# A nanobody against a Cupriavidus CBS domain-containing protein

Target, a CBS domain-containing protein from Cupriavidus, possibly a single domain of it: MGRLTTNTDEARHVLKITQGMPLFGIVLIRMKDGTVLDGVIRRSDIRHRAASETDQAPAGYSASFTVETRARELVTIDVLDVHAVANAWSEFKGEYARLGMVSIADLPPPSANGWSTARWK

Starting nanobody: QVQLVESGGGLVQPGGSLRLSCVASGFTFGDDFMNWFRQAPGKEREFVAGVTSGGGTTYYADSVKGRFTVSRDDAKNTVYLQMNSLKPEDTGVYYCKRKDFDTNDQLWGQGTQVTVSS

Predicted complex (target, then binder):
Amino acid sequence: MGRLTTNTDEARHVLKITQGMPLFGIVLIRMKDGTVLDGVIRRSDIRHRAASETDQAPAGYSASFTVETRARELVTIDVLDVHAVANAWSEFKGEYARLGMVSIADLPPPSANGWSTARWK
Amino acid sequence: QVQLVESGGGLVQPGGSLRLSCVASGFTFGDDFMNWFRQAPGKEREFVAGVTSGGGTTYYADSVKGRFTVSRDDAKNTVYLQMNSLKPEDTGVYYCKRKDFDTNDQLWGQGTQVTVSS
């Protein structure tokens, strides 16, 4: 589960990453520490905590997602540790399908920029 | 004005080598994933190799591992594909592609023909 955001810049970052995130698919992830990962999205979890005047606490978000790597390892990532996420379907679909980790019938929704504006409703 | 231009393709015998280059113009490489794809006649484009910014992480299709090496020289805005031990099944048009990590925008080059034939 991701850490709760502590300021508006962190909240904007979490929203940017999570709003650009496909519900499923293959992603390439650049972490803030410079590490690069690729994997199939298996789970995502975003939670919102409303502002509380009683507790004098600002609104915040907690977001994480889990990818399955080509080594078949599940890696859970806190969105606050992510620099950027790229849709890597066109690059890796052949390899992941050959490994049995995705189906070509599960193509991402069409988009000129590689992300879908019609999220899986 | 913004483009990728591949060069270095040609006709080579099986077992030979070629080095492809891909030069960016109208922009500078940044935080991007630079890729090589190839397309044989009657087939779809397939991923061959890719390299992240600064040359940090490389990826290869299983069919080319150990034979091909991708690299980049960000000072020259150029990506290279060294192809050794070439086989007839490596024949095709080789395309350079850029994916911007931040925007996911993609840019394709025009392609360069590689023919491996005796």

The target's site spans strands bearing Leu28, Arg30, Val36 and His83 through Asn87, along with helical residues including Lys16, Ser90, Glu91 and Phe92. All three of the binder's variable loops, CDR1 to CDR3, meet it, as does part of the framework. Numbering is sequential along each chain, with no antibody scheme applied.

Every structure and binding outcome here comes from computation rather than experiment. Each trial alters the template, meaning the best design so far. Changed residues always belong to the binder, and the residues they touch belong to the target.

## The strand face and its borders

Trial 1 puts leucine in place of Phe101 and glycine in place of Thr103, both in CDR3. Phe101 rests on Leu28, Arg30, Ala84 and Ala86, while Thr103 has no lasting contact. Predicted binding is far lower. No reliable pose emerges, so there are no new contacts to read. Branched leucine may fit the patch poorly, or glycine may loosen the loop.

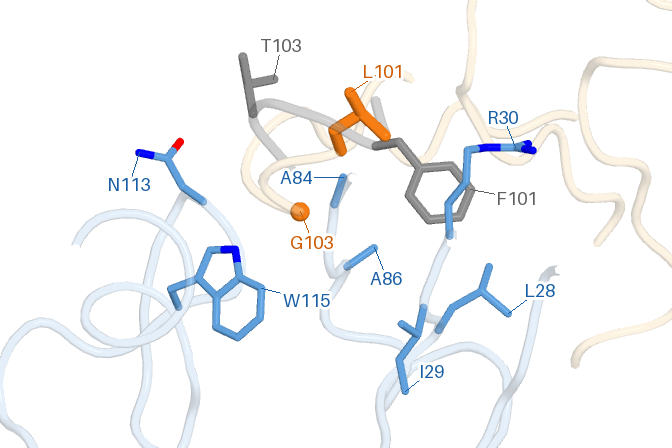
Leucine at 101 and glycine at 103, laid onto the template's pose near Leu28, Arg30 and Ala86, with old side chains gray, new ones orange and target residues blue. Each close-up shows one of several predicted models, with close polar atoms joined by dashes; the description keeps to bonds found in a majority of the models.

Trial 2 tries arginine in place of CDR2's Tyr59, which lies against Leu28 and Phe92, and serine in place of CDR3's Asn104, which touches Ala86 and hydrogen-bonds to the backbone of Val85 and Asn87. Calculations indicate that the pair is roughly neutral toward complex formation, and the template stays. Arg59 keeps Phe92, gives up Leu28, bonds to the Val36 backbone and forms a salt bridge with Asp38, though it nears the like-charged Arg70. Ser104 only grazes its strand, and the binder's Thr57 settles on Val36. Gains and losses plausibly cancel.

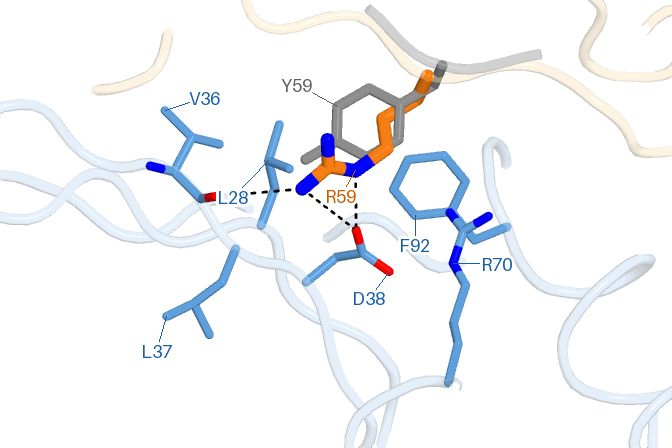
Arginine in place of Tyr59, with the target's Leu28, Val36, Asp38, Arg70 and Phe92.

Trial 3 has phenylalanine in place of Asp31 and asparagine in place of Phe101. Asp31, in CDR1, forms a salt bridge with Arg30 and a hydrogen bond with His83; Phe101 covers the nearby patch around Ala84. The changes are predicted to leave a far poorer binder, with no dependable pose. Either could be responsible, since one removes a charge partner and the other offers a polar amide to a largely nonpolar surface.

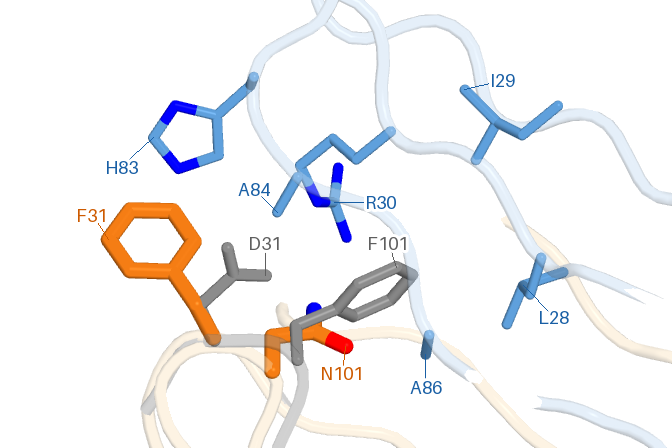
Phenylalanine at 31 and asparagine at 101, laid onto the template's pose near Leu28, Arg30, His83 and Ala86.

## CDR1 and the neighboring loops

Trial 4 places tryptophan at Asp31, the partner of Arg30 and His83, and histidine at Phe33, which sits against Leu28, Glu91 and Phe92. The prediction flags a possible large affinity loss. The complex cannot be modelled with confidence. Tryptophan cannot form the salt bridge, and histidine is smaller and more polar than phenylalanine, so both are suspect.

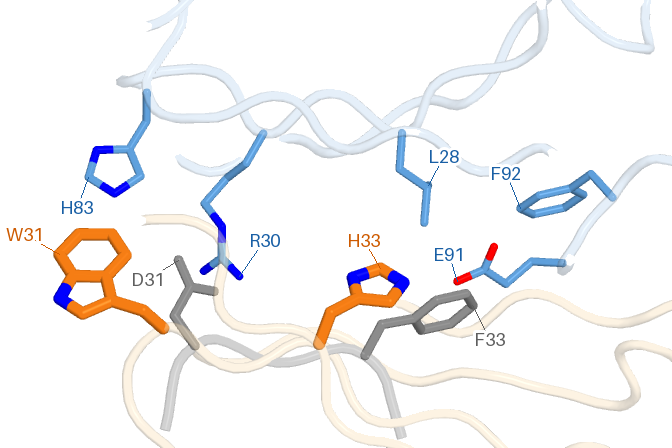
Tryptophan at 31 and histidine at 33, with the target's Leu28, Arg30, His83, Glu91 and Phe92.

Trial 5 uses asparagine in place of Asp31, again opposite Arg30 and His83, and glutamine in place of Asp105, a CDR3 residue without steady contacts. Next to the template, this variant is expected to bind worse. Its pose is uncertain. Asparagine keeps aspartate's shape but not its charge, which suggests that the charge matters, although the change at 105 may contribute.

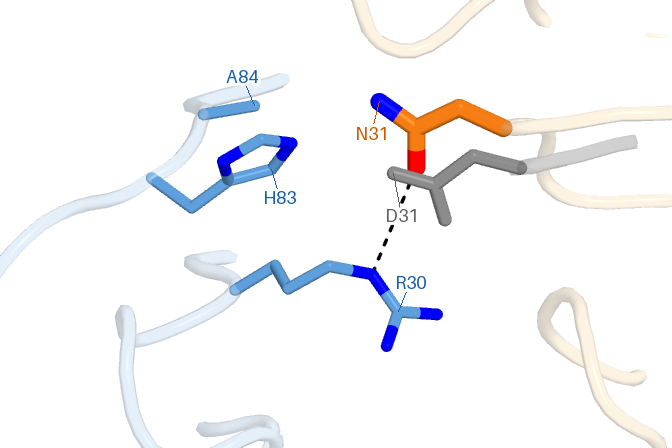
Asparagine in place of Asp31, with the target's Arg30, His83 and Ala84.

Trial 6 combines asparagine in place of Phe33, which touches Leu28, Glu91 and Phe92, with tyrosine in place of Asn104, which bonds to the backbone of Val85 and Asn87. Computed binding is much lower, and no trustworthy pose results. Losing the ring at 33 or crowding the strand at 104 could each account for it.

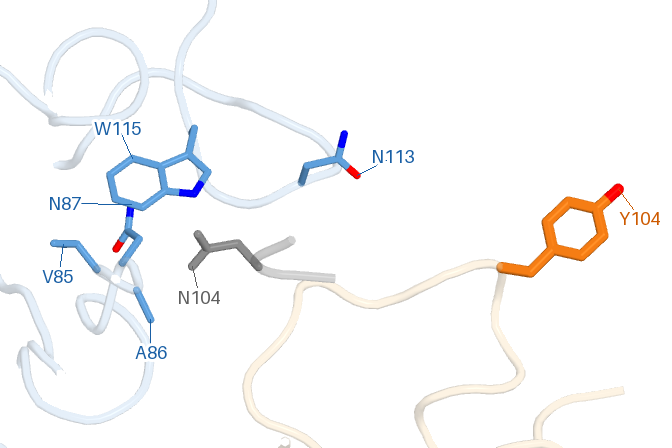
Tyrosine in place of Asn104, laid onto the template's pose beside Val85, Ala86 and Asn87.

Trial 7 makes a single change, tyrosine in place of Phe33, the ring against Leu28, Glu91 and Phe92. Calculations indicate that it strongly disfavors complex formation, and they yield no convincing pose. The only addition is a hydroxyl, so this spot probably has little tolerance for extra length or polarity. That would also fit the results with histidine and asparagine.

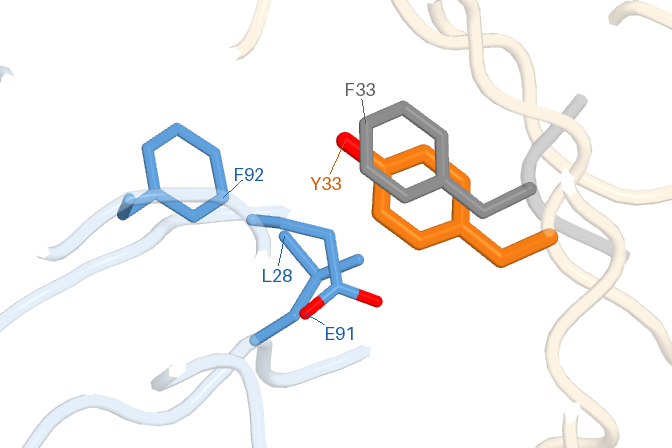
Tyrosine in place of Phe33, with the target's Leu28, Glu91 and Phe92.

Trial 8 sets threonine in place of Asp31, across from Arg30 and His83, and proline in place of Phe101, over Leu28, Arg30, Ala84 and Ala86. Against the template, the predicted result is a much poorer binder. Its placement is unresolved. Threonine lacks the charge, while proline has little reach and constrains the backbone, and the two effects cannot be separated.

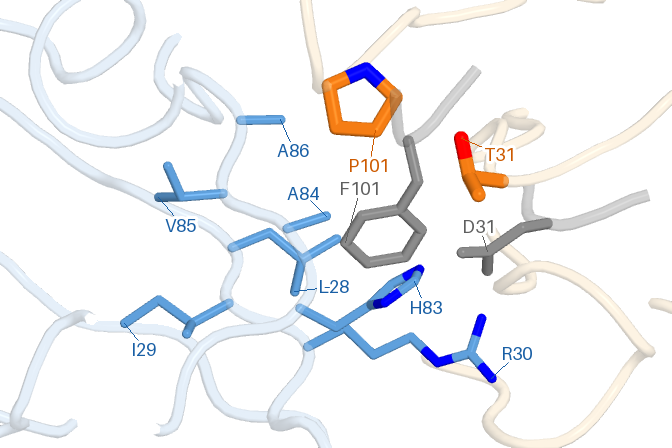
Threonine at 31 and proline at 101, with the target's Leu28, Arg30, His83, Ala84 and Ala86.

Trial 9 pairs tyrosine in place of Asp31, which holds Arg30 and His83, with serine in place of Asn104, which holds the backbone of Val85 and Asn87. The computed flag is a possible steep drop in affinity. No credible pose is found. The same serine is tolerated alongside Arg59 in trial 2, so losing Asp31 is the likelier cause.

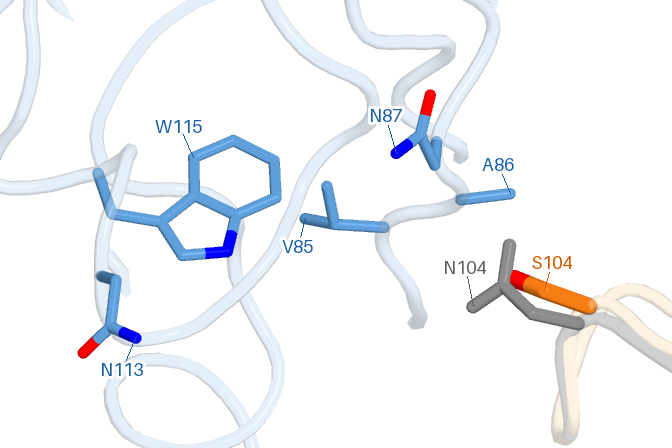
Serine in place of Asn104, with the target's Val85, Ala86 and Asn87.

Trial 10 introduces valine in place of Phe33, on Leu28, Glu91 and Phe92, and tryptophan in place of CDR2's Thr57, which just brushes Val36. This variant is predicted to bind far worse, again without a settled pose. Valine is nonpolar but may be too short to replace the ring, and the bulky tryptophan could also interfere.

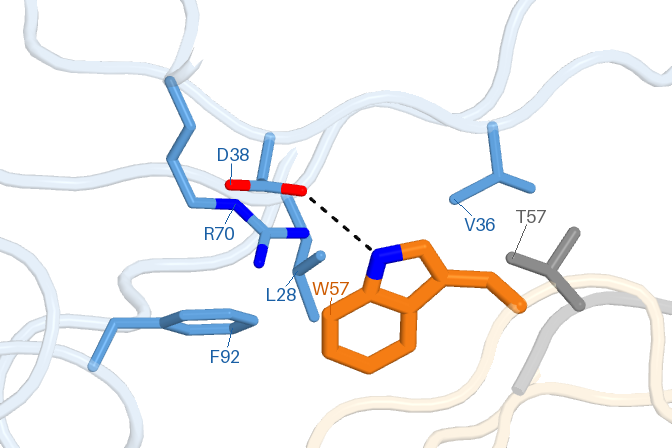
Tryptophan in place of Thr57, with the target's Leu28, Val36, Asp38, Arg70 and Phe92.

## Around Leu28 and Ala86

Trial 11 puts phenylalanine in place of Tyr59, on Leu28 and Phe92, and leucine in place of CDR3's Lys99, which forms a salt bridge with Glu91 and bonds to the Asn87 backbone. Predicted binding is higher, and both changes enter the template. Phe59 keeps the old contacts and adds Val36, while Leu99 rests on Ala86. Elsewhere in the binder, Asn35 gains a hydrogen bond to Glu91 and Thr57 meets Val36, but Phe47 leaves Phe92 and Lys97 loses its bond to Ser90. Added nonpolar contact may outweigh the lost polar links, especially with Asn35 now serving Glu91. Neither change can be credited alone.

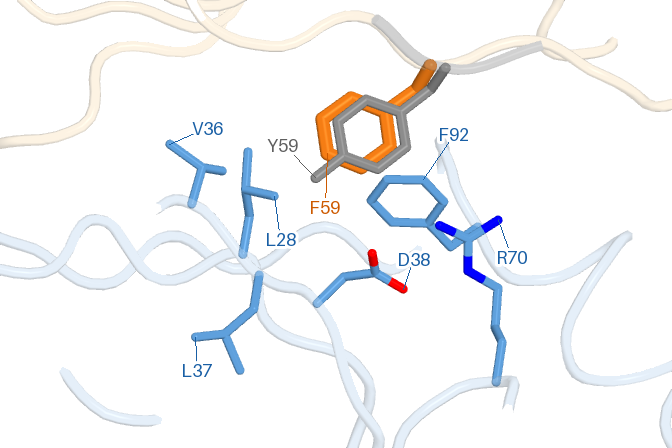
Phenylalanine in place of Tyr59, with the target's Leu28, Val36, Asp38 and Phe92.

Trial 12 tests tyrosine in place of Phe101, which now covers Leu28, Arg30, Ala84, Val85 and Ala86. Calculations indicate that the change disfavors complex formation. Tyr101 keeps all these neighbors except Arg30. The hydroxyl may be awkward to accommodate on this mostly nonpolar patch.

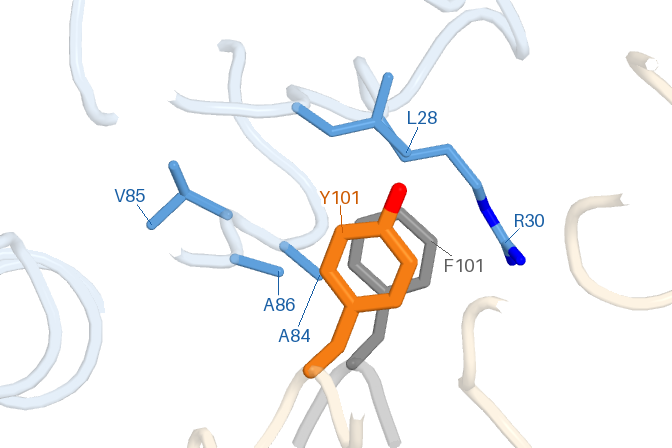
Tyrosine in place of Phe101, with the target's Leu28, Arg30, Ala84, Val85 and Ala86.

Trial 13 tests methionine in place of the same Phe101, on the same patch. The change is predicted to give a better binder and is carried forward. Met101 touches Leu28, Ala84 and Ala86, but not Arg30 or Val85. The binder's Thr57 and Phe59 also leave Val36, and its Asp102 loses a salt bridge with Lys16. These contacts do not explain the gain. A flexible, unbranched nonpolar chain may simply fit better than a ring or a branched leucine.

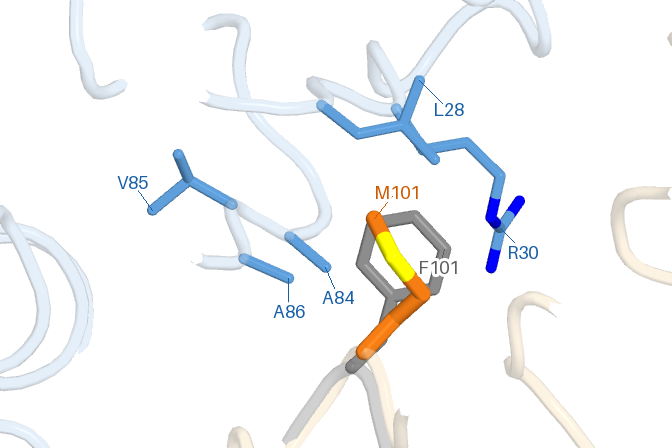
Methionine in place of Phe101, with the target's Leu28, Arg30, Ala84, Val85 and Ala86.

## Polar contacts at Glu91 and Arg30

Trial 14 has tyrosine in place of CDR1's Asn35, which lies against Glu91 and hydrogen-bonds to it, and asparagine in place of Asp105, which has no regular partner. The prediction flags a possible major affinity loss. No firm pose is obtained. A large ring crowding Glu91 is a reasonable guess, though the change at 35 is not isolated.

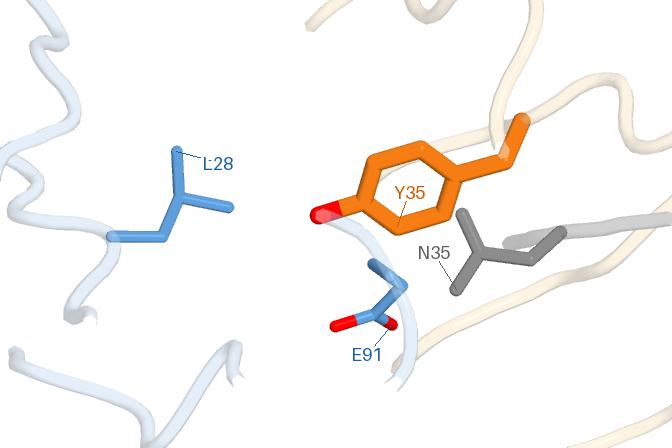
Tyrosine in place of Asn35, with the target's Leu28 and Glu91.

Trial 15 uses threonine in place of Asp31, still paired with Arg30 and His83, and valine in place of CDR3's Gln106, which has no steady contact. Next to the template, the variant is modelled as binding far worse. Thr31 loses Arg30 and only skims His83, while Val106 grazes Ala112. The binder's Asp62 comes against Arg98, and its Asn35 stops packing on Glu91. The missing salt bridge is the likely cause, consistent with every other replacement of Asp31.

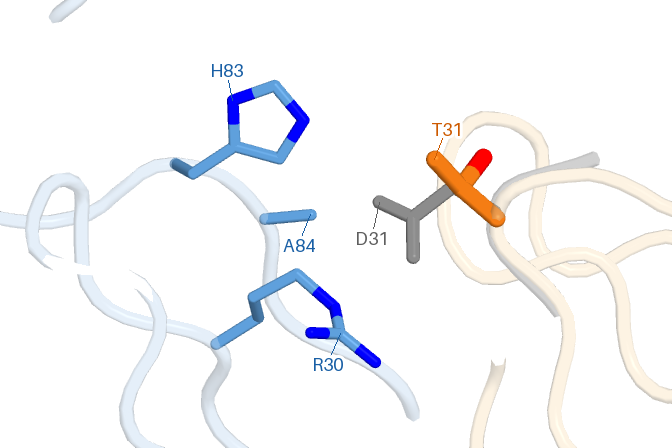
Threonine in place of Asp31, with the target's Arg30, His83 and Ala84.

## From Val36 across to the helix

Trial 16 places valine at Thr52, which rests on Val36, and phenylalanine at Ser53, which by now only brushes Arg30. Both are in CDR2. Computed binding is higher, and the pair joins the template. Val52 touches Arg30 as well as Val36, while Phe53 hardly reaches Arg30. In the binder, Thr57 regains Val36, Met101 meets Arg30, and Asp102 recovers its salt bridge with Lys16. Valine swaps threonine's hydroxyl for a methyl, which probably suits Val36 and the carbon chain of Arg30, but a contribution from Phe53 cannot be excluded.

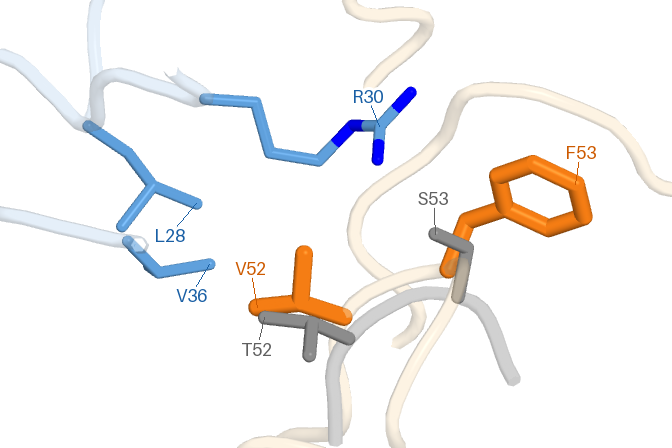
Valine at 52 and phenylalanine at 53, with the target's Leu28, Arg30 and Val36.

Trial 17 tries alanine in place of Thr57, on Val36, and histidine in place of Phe59, on Leu28 and Phe92. Calculations indicate that the pair disfavors complex formation. Ala57 still touches Val36, but His59 keeps only Phe92, and the binder's Val52 and Met101 both leave Arg30. Like arginine in trial 2, histidine gives up Leu28, but it gains no salt bridge in return, which may explain the decline.

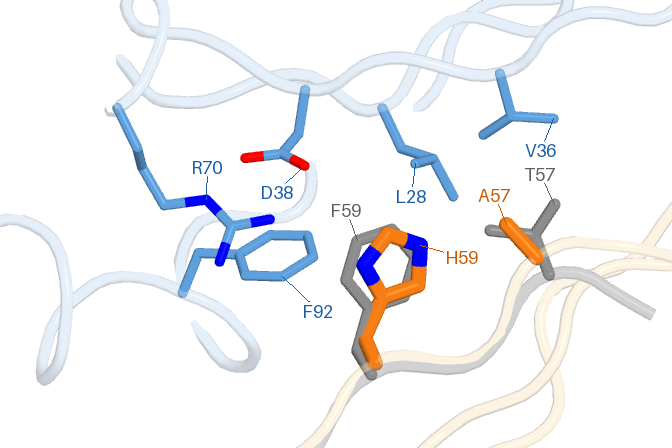
Alanine at 57 and histidine at 59, with the target's Leu28, Val36, Asp38 and Phe92.

Trial 18 combines tyrosine in place of Phe33, against Leu28, Glu91 and Phe92, with glutamine in place of Leu99, which now lies on Ala86 and Ala88. The changes are predicted to leave a far poorer binder, with no reliable pose. Tyr33 alone has that effect in trial 7, so little can be inferred about glutamine.

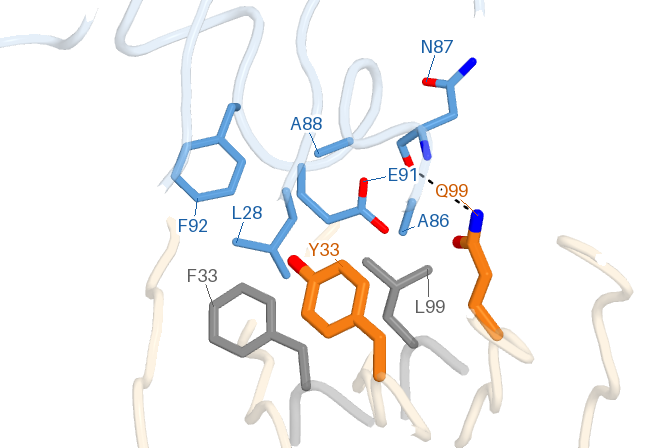
Tyrosine at 33 and glutamine at 99, with the target's Leu28, Ala86, Ala88, Glu91 and Phe92.

Trial 19 sets leucine in place of Val52, on Arg30 and Val36, and alanine in place of Leu99, on Ala86 and Ala88. The computed flag is a possible large affinity loss. The pose shifts: Leu52 trades Arg30 for Leu28, and Ala99 has no lasting contact. The binder's Phe33 leaves Phe92, Met101 leaves Leu28, and Asn104 loses its bond to Val85. Extra bulk at one position and a gap at the other may together tilt the binder.

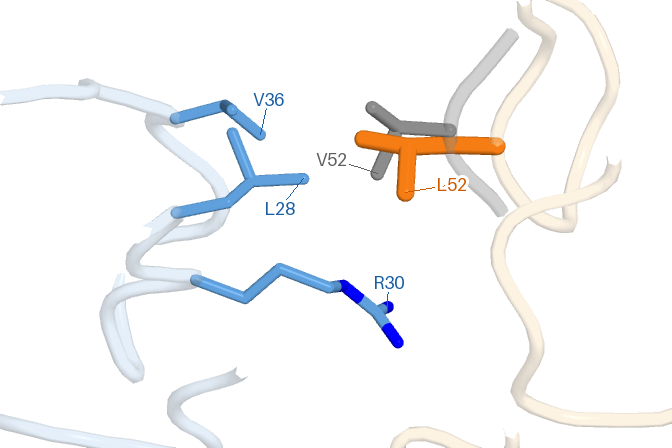
Leucine in place of Val52, with the target's Leu28, Arg30 and Val36.

## The interface as a whole

The best design is the template from trial 16, carrying Val52, Phe53, Phe59, Leu99 and Met101. It is predicted to bind far better than the start, with a confidently modelled interface.

Final sequence: QVQLVESGGGLVQPGGSLRLSCVASGFTFGDDFMNWFRQAPGKEREFVAGVVFGGGTTFYADSVKGRFTVSRDDAKNTVYLQMNSLKPEDTGVYYCKRLDMDTNDQLWGQGTQVTVSS

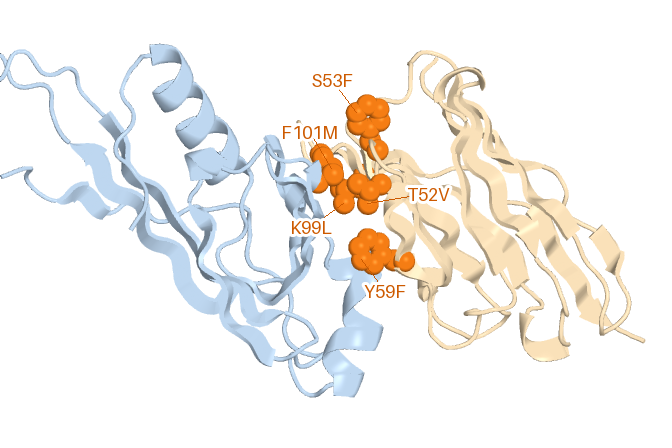
The final complex, with the target pale blue, the binder pale orange and side chains that differ from the start as orange spheres.

The predictions favor a binder that covers the target's Leu28, Val36, Ala86 and Phe92 with closely fitted nonpolar side chains. The clearest evidence, from single changes, is for phenylalanine at 33 and methionine at 101. Compact valine at 52, phenylalanine at 59 and leucine at 99 are supported only in pairs, and Phe53 has no clear contact role.

Around that core, the favored design keeps polar partners: Asp31 for the target's Arg30 and His83, Asn35 and Lys97 for Glu91, Asp102 for Lys16, and Asn104 for the backbone of Val85 and Asn87. Lys97 and Asp102 are never varied, and position 104 seems more forgiving than 31. The predictions argue against adding a hydroxyl to the ring at 33 or 101 and, less directly, against removing the negative charge at 31, enlarging 35, or enlarging 52 while shrinking 99.